The target is an AMIN-like domain-containing protein from Rhodococcus: MPTLIEVTLEEVNGGDEIVYTFQGQGAVSWSLRPVAEAIAHGGLGVQHVAGSTIIQVDLAGVGPSPENREADEPRRLANAGLGNVVEVVEMPLSGSVAQSFIGLRQNASNVEVHHRTDGEHAQLVVTIEGEHT

The starting design is a 76-residue minibinder: LEVSADEDEISIRYPSNFDLRVFGNDEGEILFVDRSDNKVRFYFWTRRERELREVSPEEGERKLEEFRRRFEEALQ

Computed backbone of the complex, before any changes:
Amino acid sequence: MPTLIEVTLEEVNGGDEIVYTFQGQGAVSWSLRPVAEAIAHGGLGVQHVAGSTIIQVDLAGVGPSPENREADEPRRLANAGLGNVVEVVEMPLSGSVAQSFIGLRQNASNVEVHHRTDGEHAQLVVTIEGEHT
Amino acid sequence: LEVSADEDEISIRYPSNFDLRVFGNDEGEILFVDRSDNKVRFYFWTRRERELREVSPEEGERKLEEFRRRFEEALQ
């Protein structure tokens, strides 16, 4: 199973970019959906996520990372800028599912998803556009 | 709904709304589940076919179940 070695949040031209970086071989499946509540897997219940809209990201087939092997609480990525993404809340691994919640200030007009491979690394790049027209 | 690909990248663009869910995997399969208008529509794309097409409800439900089973197994 690949490991999720890095999750980053950056403001880019025209939006915000969340990058999930994987190392190692294996199949990963993903799911994105907007939700009214951030409900975590594994009985952790409702999580607080800043913003008026939440996008739930689930990544299946992810193994434990040495850096996160004993994490038992959510990690928060905060955007210091003025982009539409307020924060990303990364949950502890639940089985082999890496779950995160993307908090938005306002509903996005479009979402872009790019799956890239580069040798031993792969990336899932989620780009959140601001409201358009 | 847009899906395109080259050798190293699959690119997806879609409108953000509560009625649209997106699934994908490393094998290059993309499934859109659109629940607007009080009905469910399925759109499916594969790297082999390279065409985003609406599929029958029967085929769409089978693909959705495959994705859901993958997640269910991964949570164990």

The site consists mostly of β-strands. Binder strand 2 pairs with the target backbone from V111 to H115, while binder strand 3 and the following loop pair with target V28 to L32. The end of the binder's helix rests near target H41, A60 and V97.

Every structure and binding effect here is predicted by computer, and none has been measured. Each round mutates the best binder so far, called the incumbent.

Round 1 tries I10L in strand 2, where the isoleucine makes a backbone hydrogen bond with target H115. All told, the I10L variant is predicted to bind about the same, so the starting design stays. Leucine keeps the bond, and a similarly sized hydrophobic side chain probably supports the strand equally well.

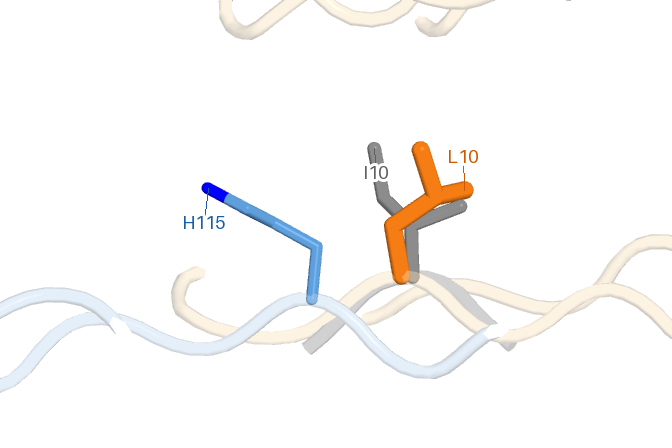
I10L beside target H115, with the old side chain in gray, the new one in orange and the target in blue. In every panel, a dashed line is a polar contact in that particular model; a bond that most other predictions lack is treated as absent in the text.

Round 2 makes Y14W, further along strand 2. The tyrosine pairs with the backbone of target V111 and rests against that residue. In terms of predicted binding, Y14W makes the binder superior to the incumbent, and it is carried forward. Tryptophan keeps both contacts and also reaches target V113. Its larger ring likely covers the hydrophobic valines more fully, and nearby binder S16 gains hydrogen bonds to the target backbone.

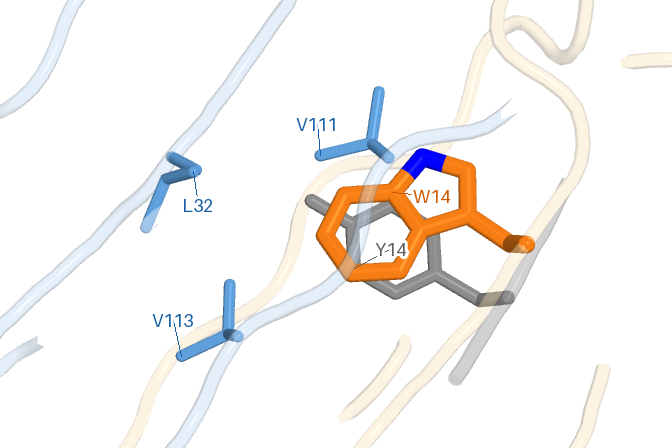
Y14W with target L32, V111 and V113.

Round 3 combines R13K+D26S. In strand 2, R13 touches target N110 and E112 and forms a salt bridge with E129. D26, in a loop, lies against target A27 and V28 and hydrogen-bonds to V28 and H115. After R13K+D26S, the binder is expected to hold on more loosely than the incumbent does. Lysine loses the salt bridge and the N110 contact, while serine keeps the bonds to V28 but loses the one to H115. Both shorter side chains may lack reach, though their effects cannot be separated.

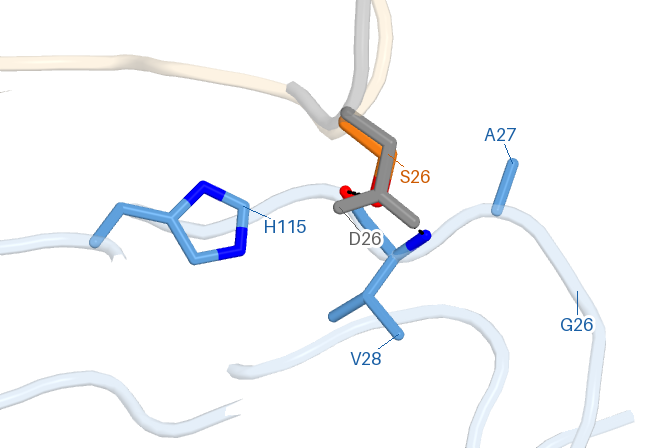
D26S with target G26, A27, V28 and H115.

Round 4 tests I12V+W14E in strand 2. I12 touches target W30 and pairs with V113, while W14 covers target V111 and V113. In this variant, modelled recognition of the target is far poorer than in the incumbent. The glutamate finds no lasting contact, and binder V12 now pairs with target V111, suggesting that the strand has slipped. A charge facing hydrophobic valines is a plausible cause, but the smaller residue at 12 may contribute.

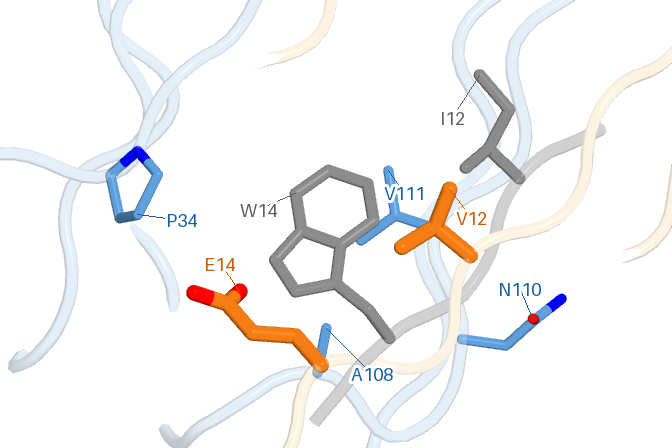
I12V+W14E near target P34, A108, N110 and V111, with the old binder laid onto the new pose.

Round 5 turns to S16H, in the loop after strand 2. The serine hydrogen-bonds to the backbone of target A108 and S109. In this model, S16H appears to leave the binder worse at binding the target. Histidine touches target I55, N107, A108 and V111 but gives up the hydrogen bonds, and the added packing apparently does not repay that loss.

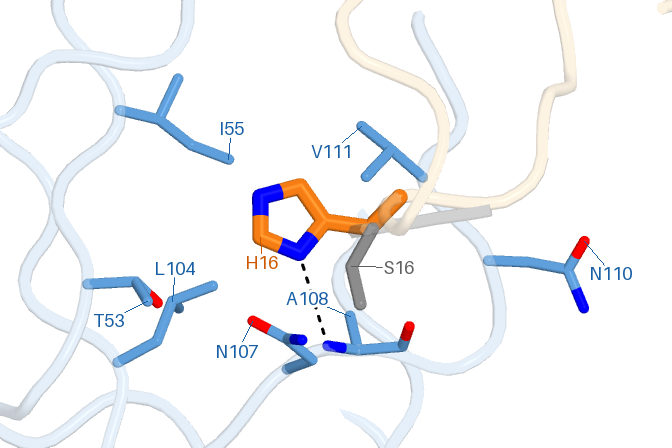
S16H with target residues including I55, N107, A108 and V111.

Round 6 brings N25Q to strand 3, where the asparagine sits against target S29. All told, the N25Q variant binds more weakly in the prediction. Glutamine adds a hydrogen bond to S29, but across the interface binder E9 loses its salt bridge to target R116, and binder S11 its bond to target H114. Other bonds form too, so the contacts offer no clear explanation.

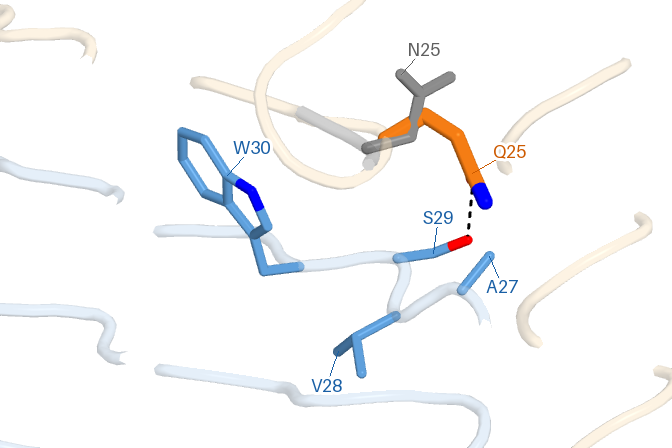
N25Q with target A27, V28, S29 and W30.

Round 7 tries I30T in strand 4, at an isoleucine with no consistent target contact in the incumbent. In terms of computed binding, I30T makes the binder far inferior to the incumbent. Threonine only grazes target W30, and binder I12 loses its contact with that tryptophan. The isoleucine may be part of the hydrophobic support that positions strand 2, a job poorly suited to a smaller, polar residue.

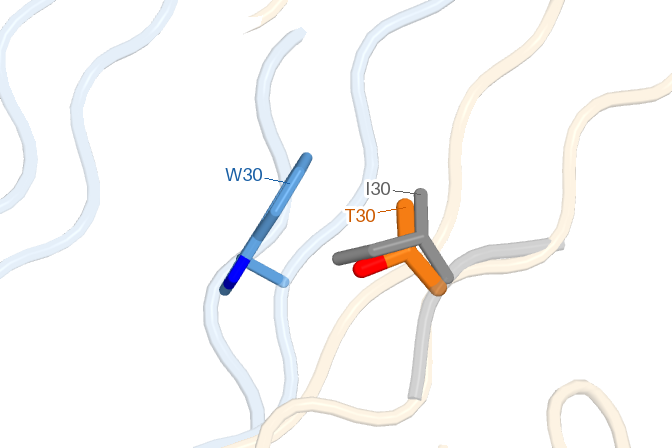
I30T beside target W30.

Round 8 revisits strand 2 with I10A, replacing the isoleucine that pairs with target H115. After I10A, the modelled binder holds on more loosely than the incumbent does. Alanine merely brushes target V113, and the backbone bonds to target H115 and T117 both disappear. Since leucine is tolerated, this end of the strand seems to need side-chain bulk to stay aligned.

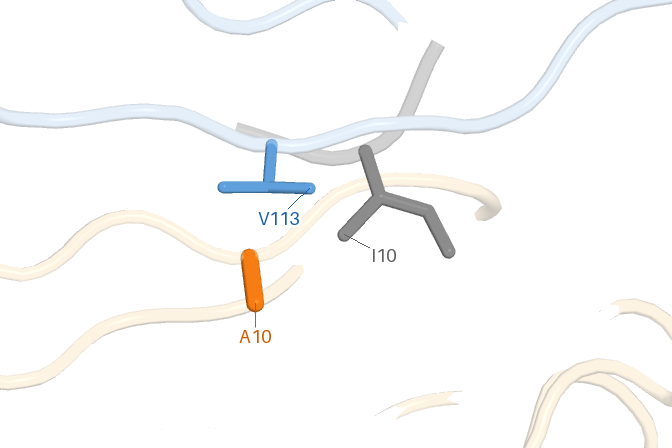
I10A near target V113, with the old binder laid onto the new pose.

Round 9 moves to the helix with R70L. The arginine donates a hydrogen bond to the backbone of target A27. In the R70L variant, predicted recognition is poorer than in the incumbent. Leucine leans on target S29 but cannot supply that bond, and binder D26 loses its backbone pairing with target V28. The arginine may help hold the two neighboring loops together.

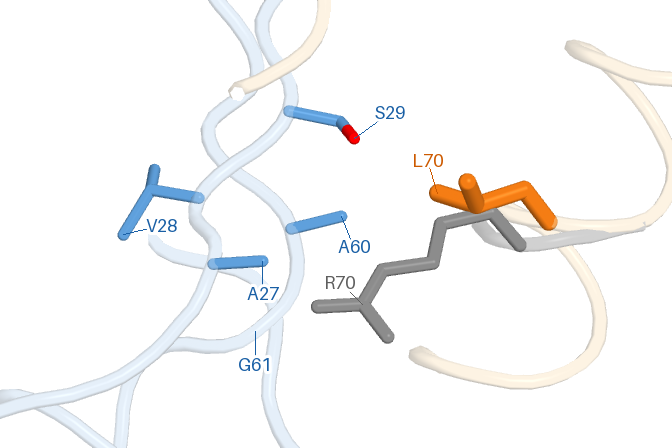
R70L with target A27, V28, S29, A60 and G61.

Round 10 makes F18W, at a loop phenylalanine that only skims target P34. In this model, F18W appears to leave the binder worse at binding. Tryptophan makes the same glancing contact, and binder S16 stops touching target N110. The larger ring gains nothing visible, though these small changes do not really explain the decline.

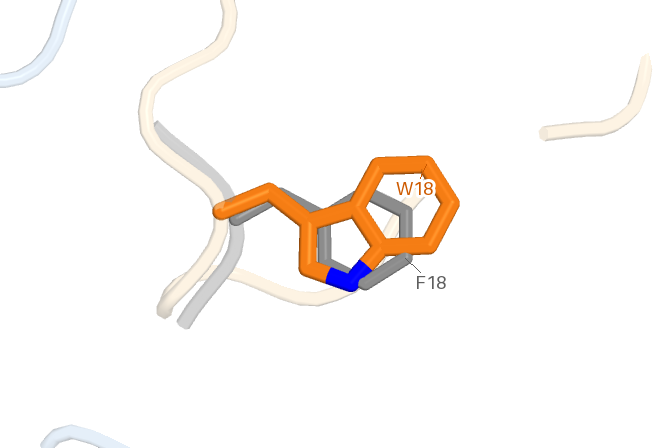
F18W, with no target residue close enough to be drawn.

Round 11 tests R13F, replacing the strand 2 arginine that lies across target N110 and E112 and pairs with the charge of E129. All told, the R13F variant is predicted to bind far more weakly. Phenylalanine preserves the packing but loses the salt bridge. A nonpolar ring is probably a poor partner for these glutamates, which suit a long, positively charged side chain.

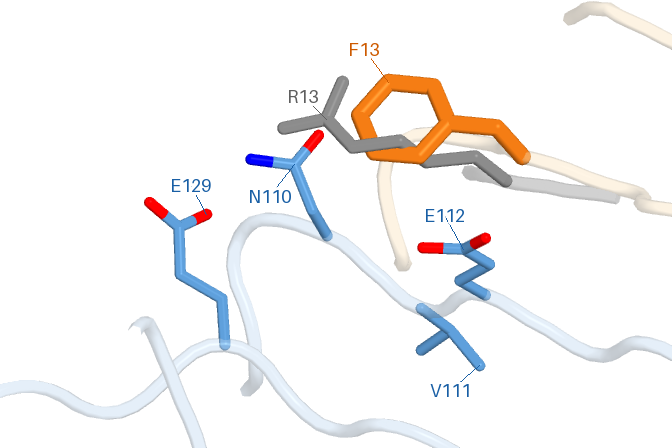
R13F with target N110, V111, E112 and E129.

Round 12 places L75H at the end of the helix, where leucine nestles against target H41 and V97. In terms of expected binding, L75H makes the binder far inferior to the incumbent. Histidine touches the same residues, so the contacts alone do not account for the drop. One possibility is that a flat, polar ring fits this spot less well and costs more to remove from water.

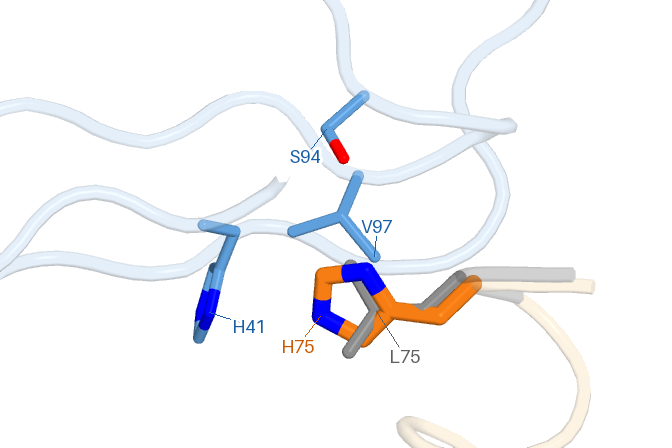
L75H with target H41, S94 and V97.

Round 13 changes the adjacent helix residue with A74S. The alanine touches target A60 and hydrogen-bonds through its backbone to target S96. After A74S, the binder is predicted to hold on more loosely than the incumbent does. Serine retains all of this and adds packing against S96. Its hydroxyl may be unwelcome beside the methyl group of A60, although binder S16 also loses contacts elsewhere.

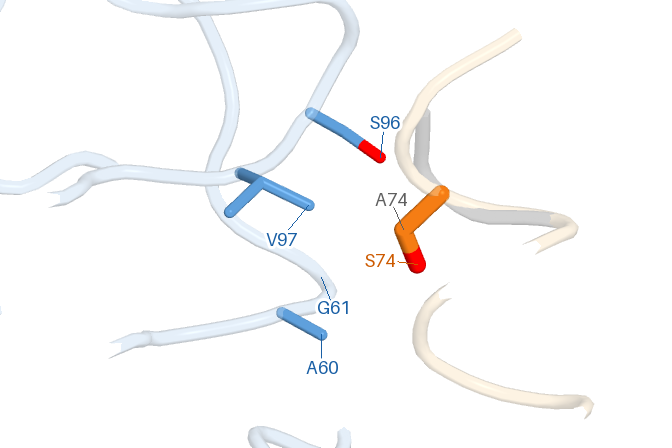
A74S with target A60, G61, S96 and V97.

Round 14 pairs D26Y+L75A. The loop aspartate hydrogen-bonds to target V28 and H115, and the helix leucine meets target H41 and V97. In this variant, computed recognition is far poorer than in the incumbent. Tyrosine keeps the backbone pairing with V28 but loses the side-chain hydrogen bonds, while alanine scarcely reaches target S94, G95 and V97. The missing polar bonds, the reduced packing or both could be responsible.

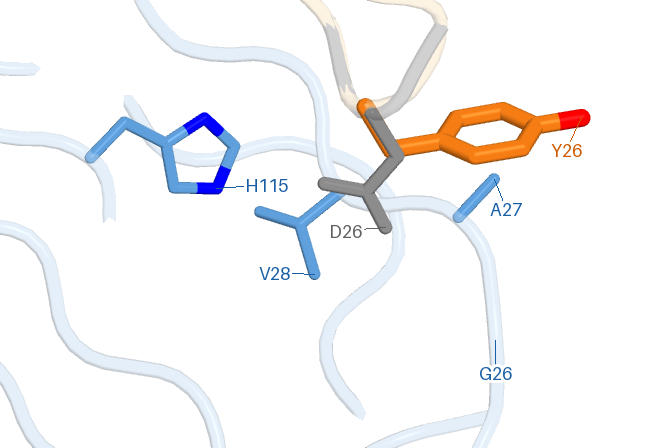
D26Y with target G26, A27, V28 and H115.

Round 15 tries I10M+W14V in strand 2. I10 pairs with target H115, and W14 spans target V111 and V113. In this model, I10M+W14V appears to leave the binder much worse at binding. Both backbone bonds survive, but the new valine falls short of V113. That fits the value of a large ring suggested by round 2, though methionine is not tested alone and may share the cost.

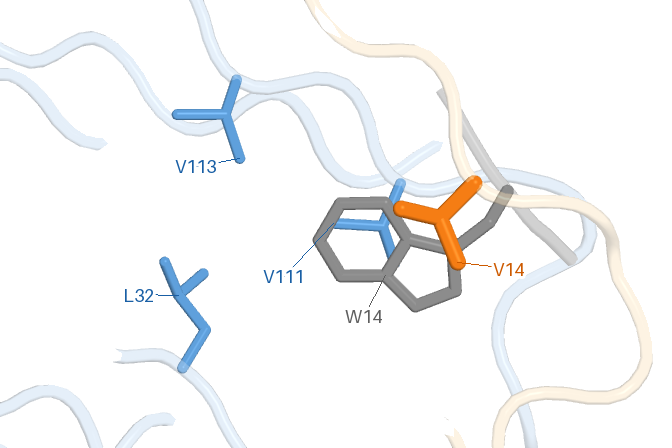
W14V with target L32, V111 and V113.

Round 16 combines two loop mutations, D8N+S16Y. D8 pairs with target T117 and sits near target D118, while S16 hydrogen-bonds to target A108 and S109. All told, the D8N+S16Y variant is predicted to bind more strongly, and it becomes the incumbent. Asparagine keeps the T117 bond while removing a negative charge beside the acidic D118. Tyrosine spreads over target P34, T53, I55, N107 and A108 and, unlike histidine in round 5, preserves the backbone bond to S109. Reduced repulsion and broader packing may both help, and neither mutation can take the credit alone.

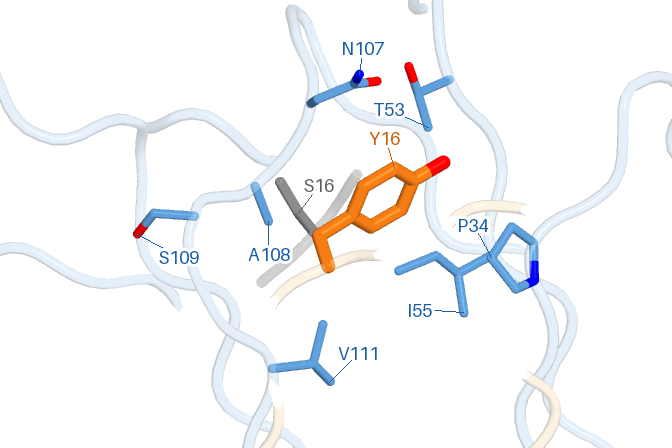
S16Y with target P34, T53, I55, N107, A108, S109 and V111.

The best design overall carries D8N+Y14W+S16Y and has a confidently predicted interface: LEVSADENEISIRWPYNFDLRVFGNDEGEILFVDRSDNKVRFYFWTRRERELREVSPEEGERKLEEFRRRFEEALQ

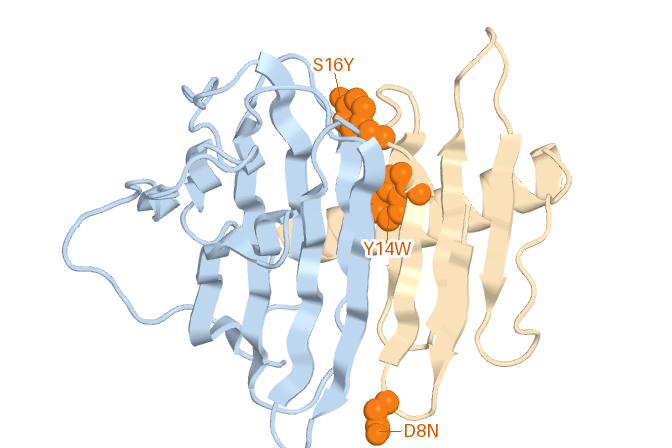
The final complex, with the target in pale blue, the binder in pale orange and the side chains that differ from the start as orange spheres.

For this target, the predictions favor a binder that pairs with both strand edges and backs those bonds with well-fitted side chains. On the binder, that means tryptophan at 14 over the target's valines, isoleucine or leucine at 10, and isoleucine at 30 as likely support. They also favor neutral asparagine at 8 together with tyrosine at 16, which adds packing while keeping the backbone bond to target S109.

Among polar contacts, the predictions support keeping arginine at 13 by the target's glutamates, arginine at 70 by the backbone of target A27 and, less certainly, aspartate at 26 by target H115. At the helix tip they prefer alanine at 74 and leucine at 75. The changes they disfavor are polar residues at these nonpolar positions, smaller side chains at 10 and probably 14, extra bulk at 18 or 25, and new packing bought at the price of a backbone hydrogen bond.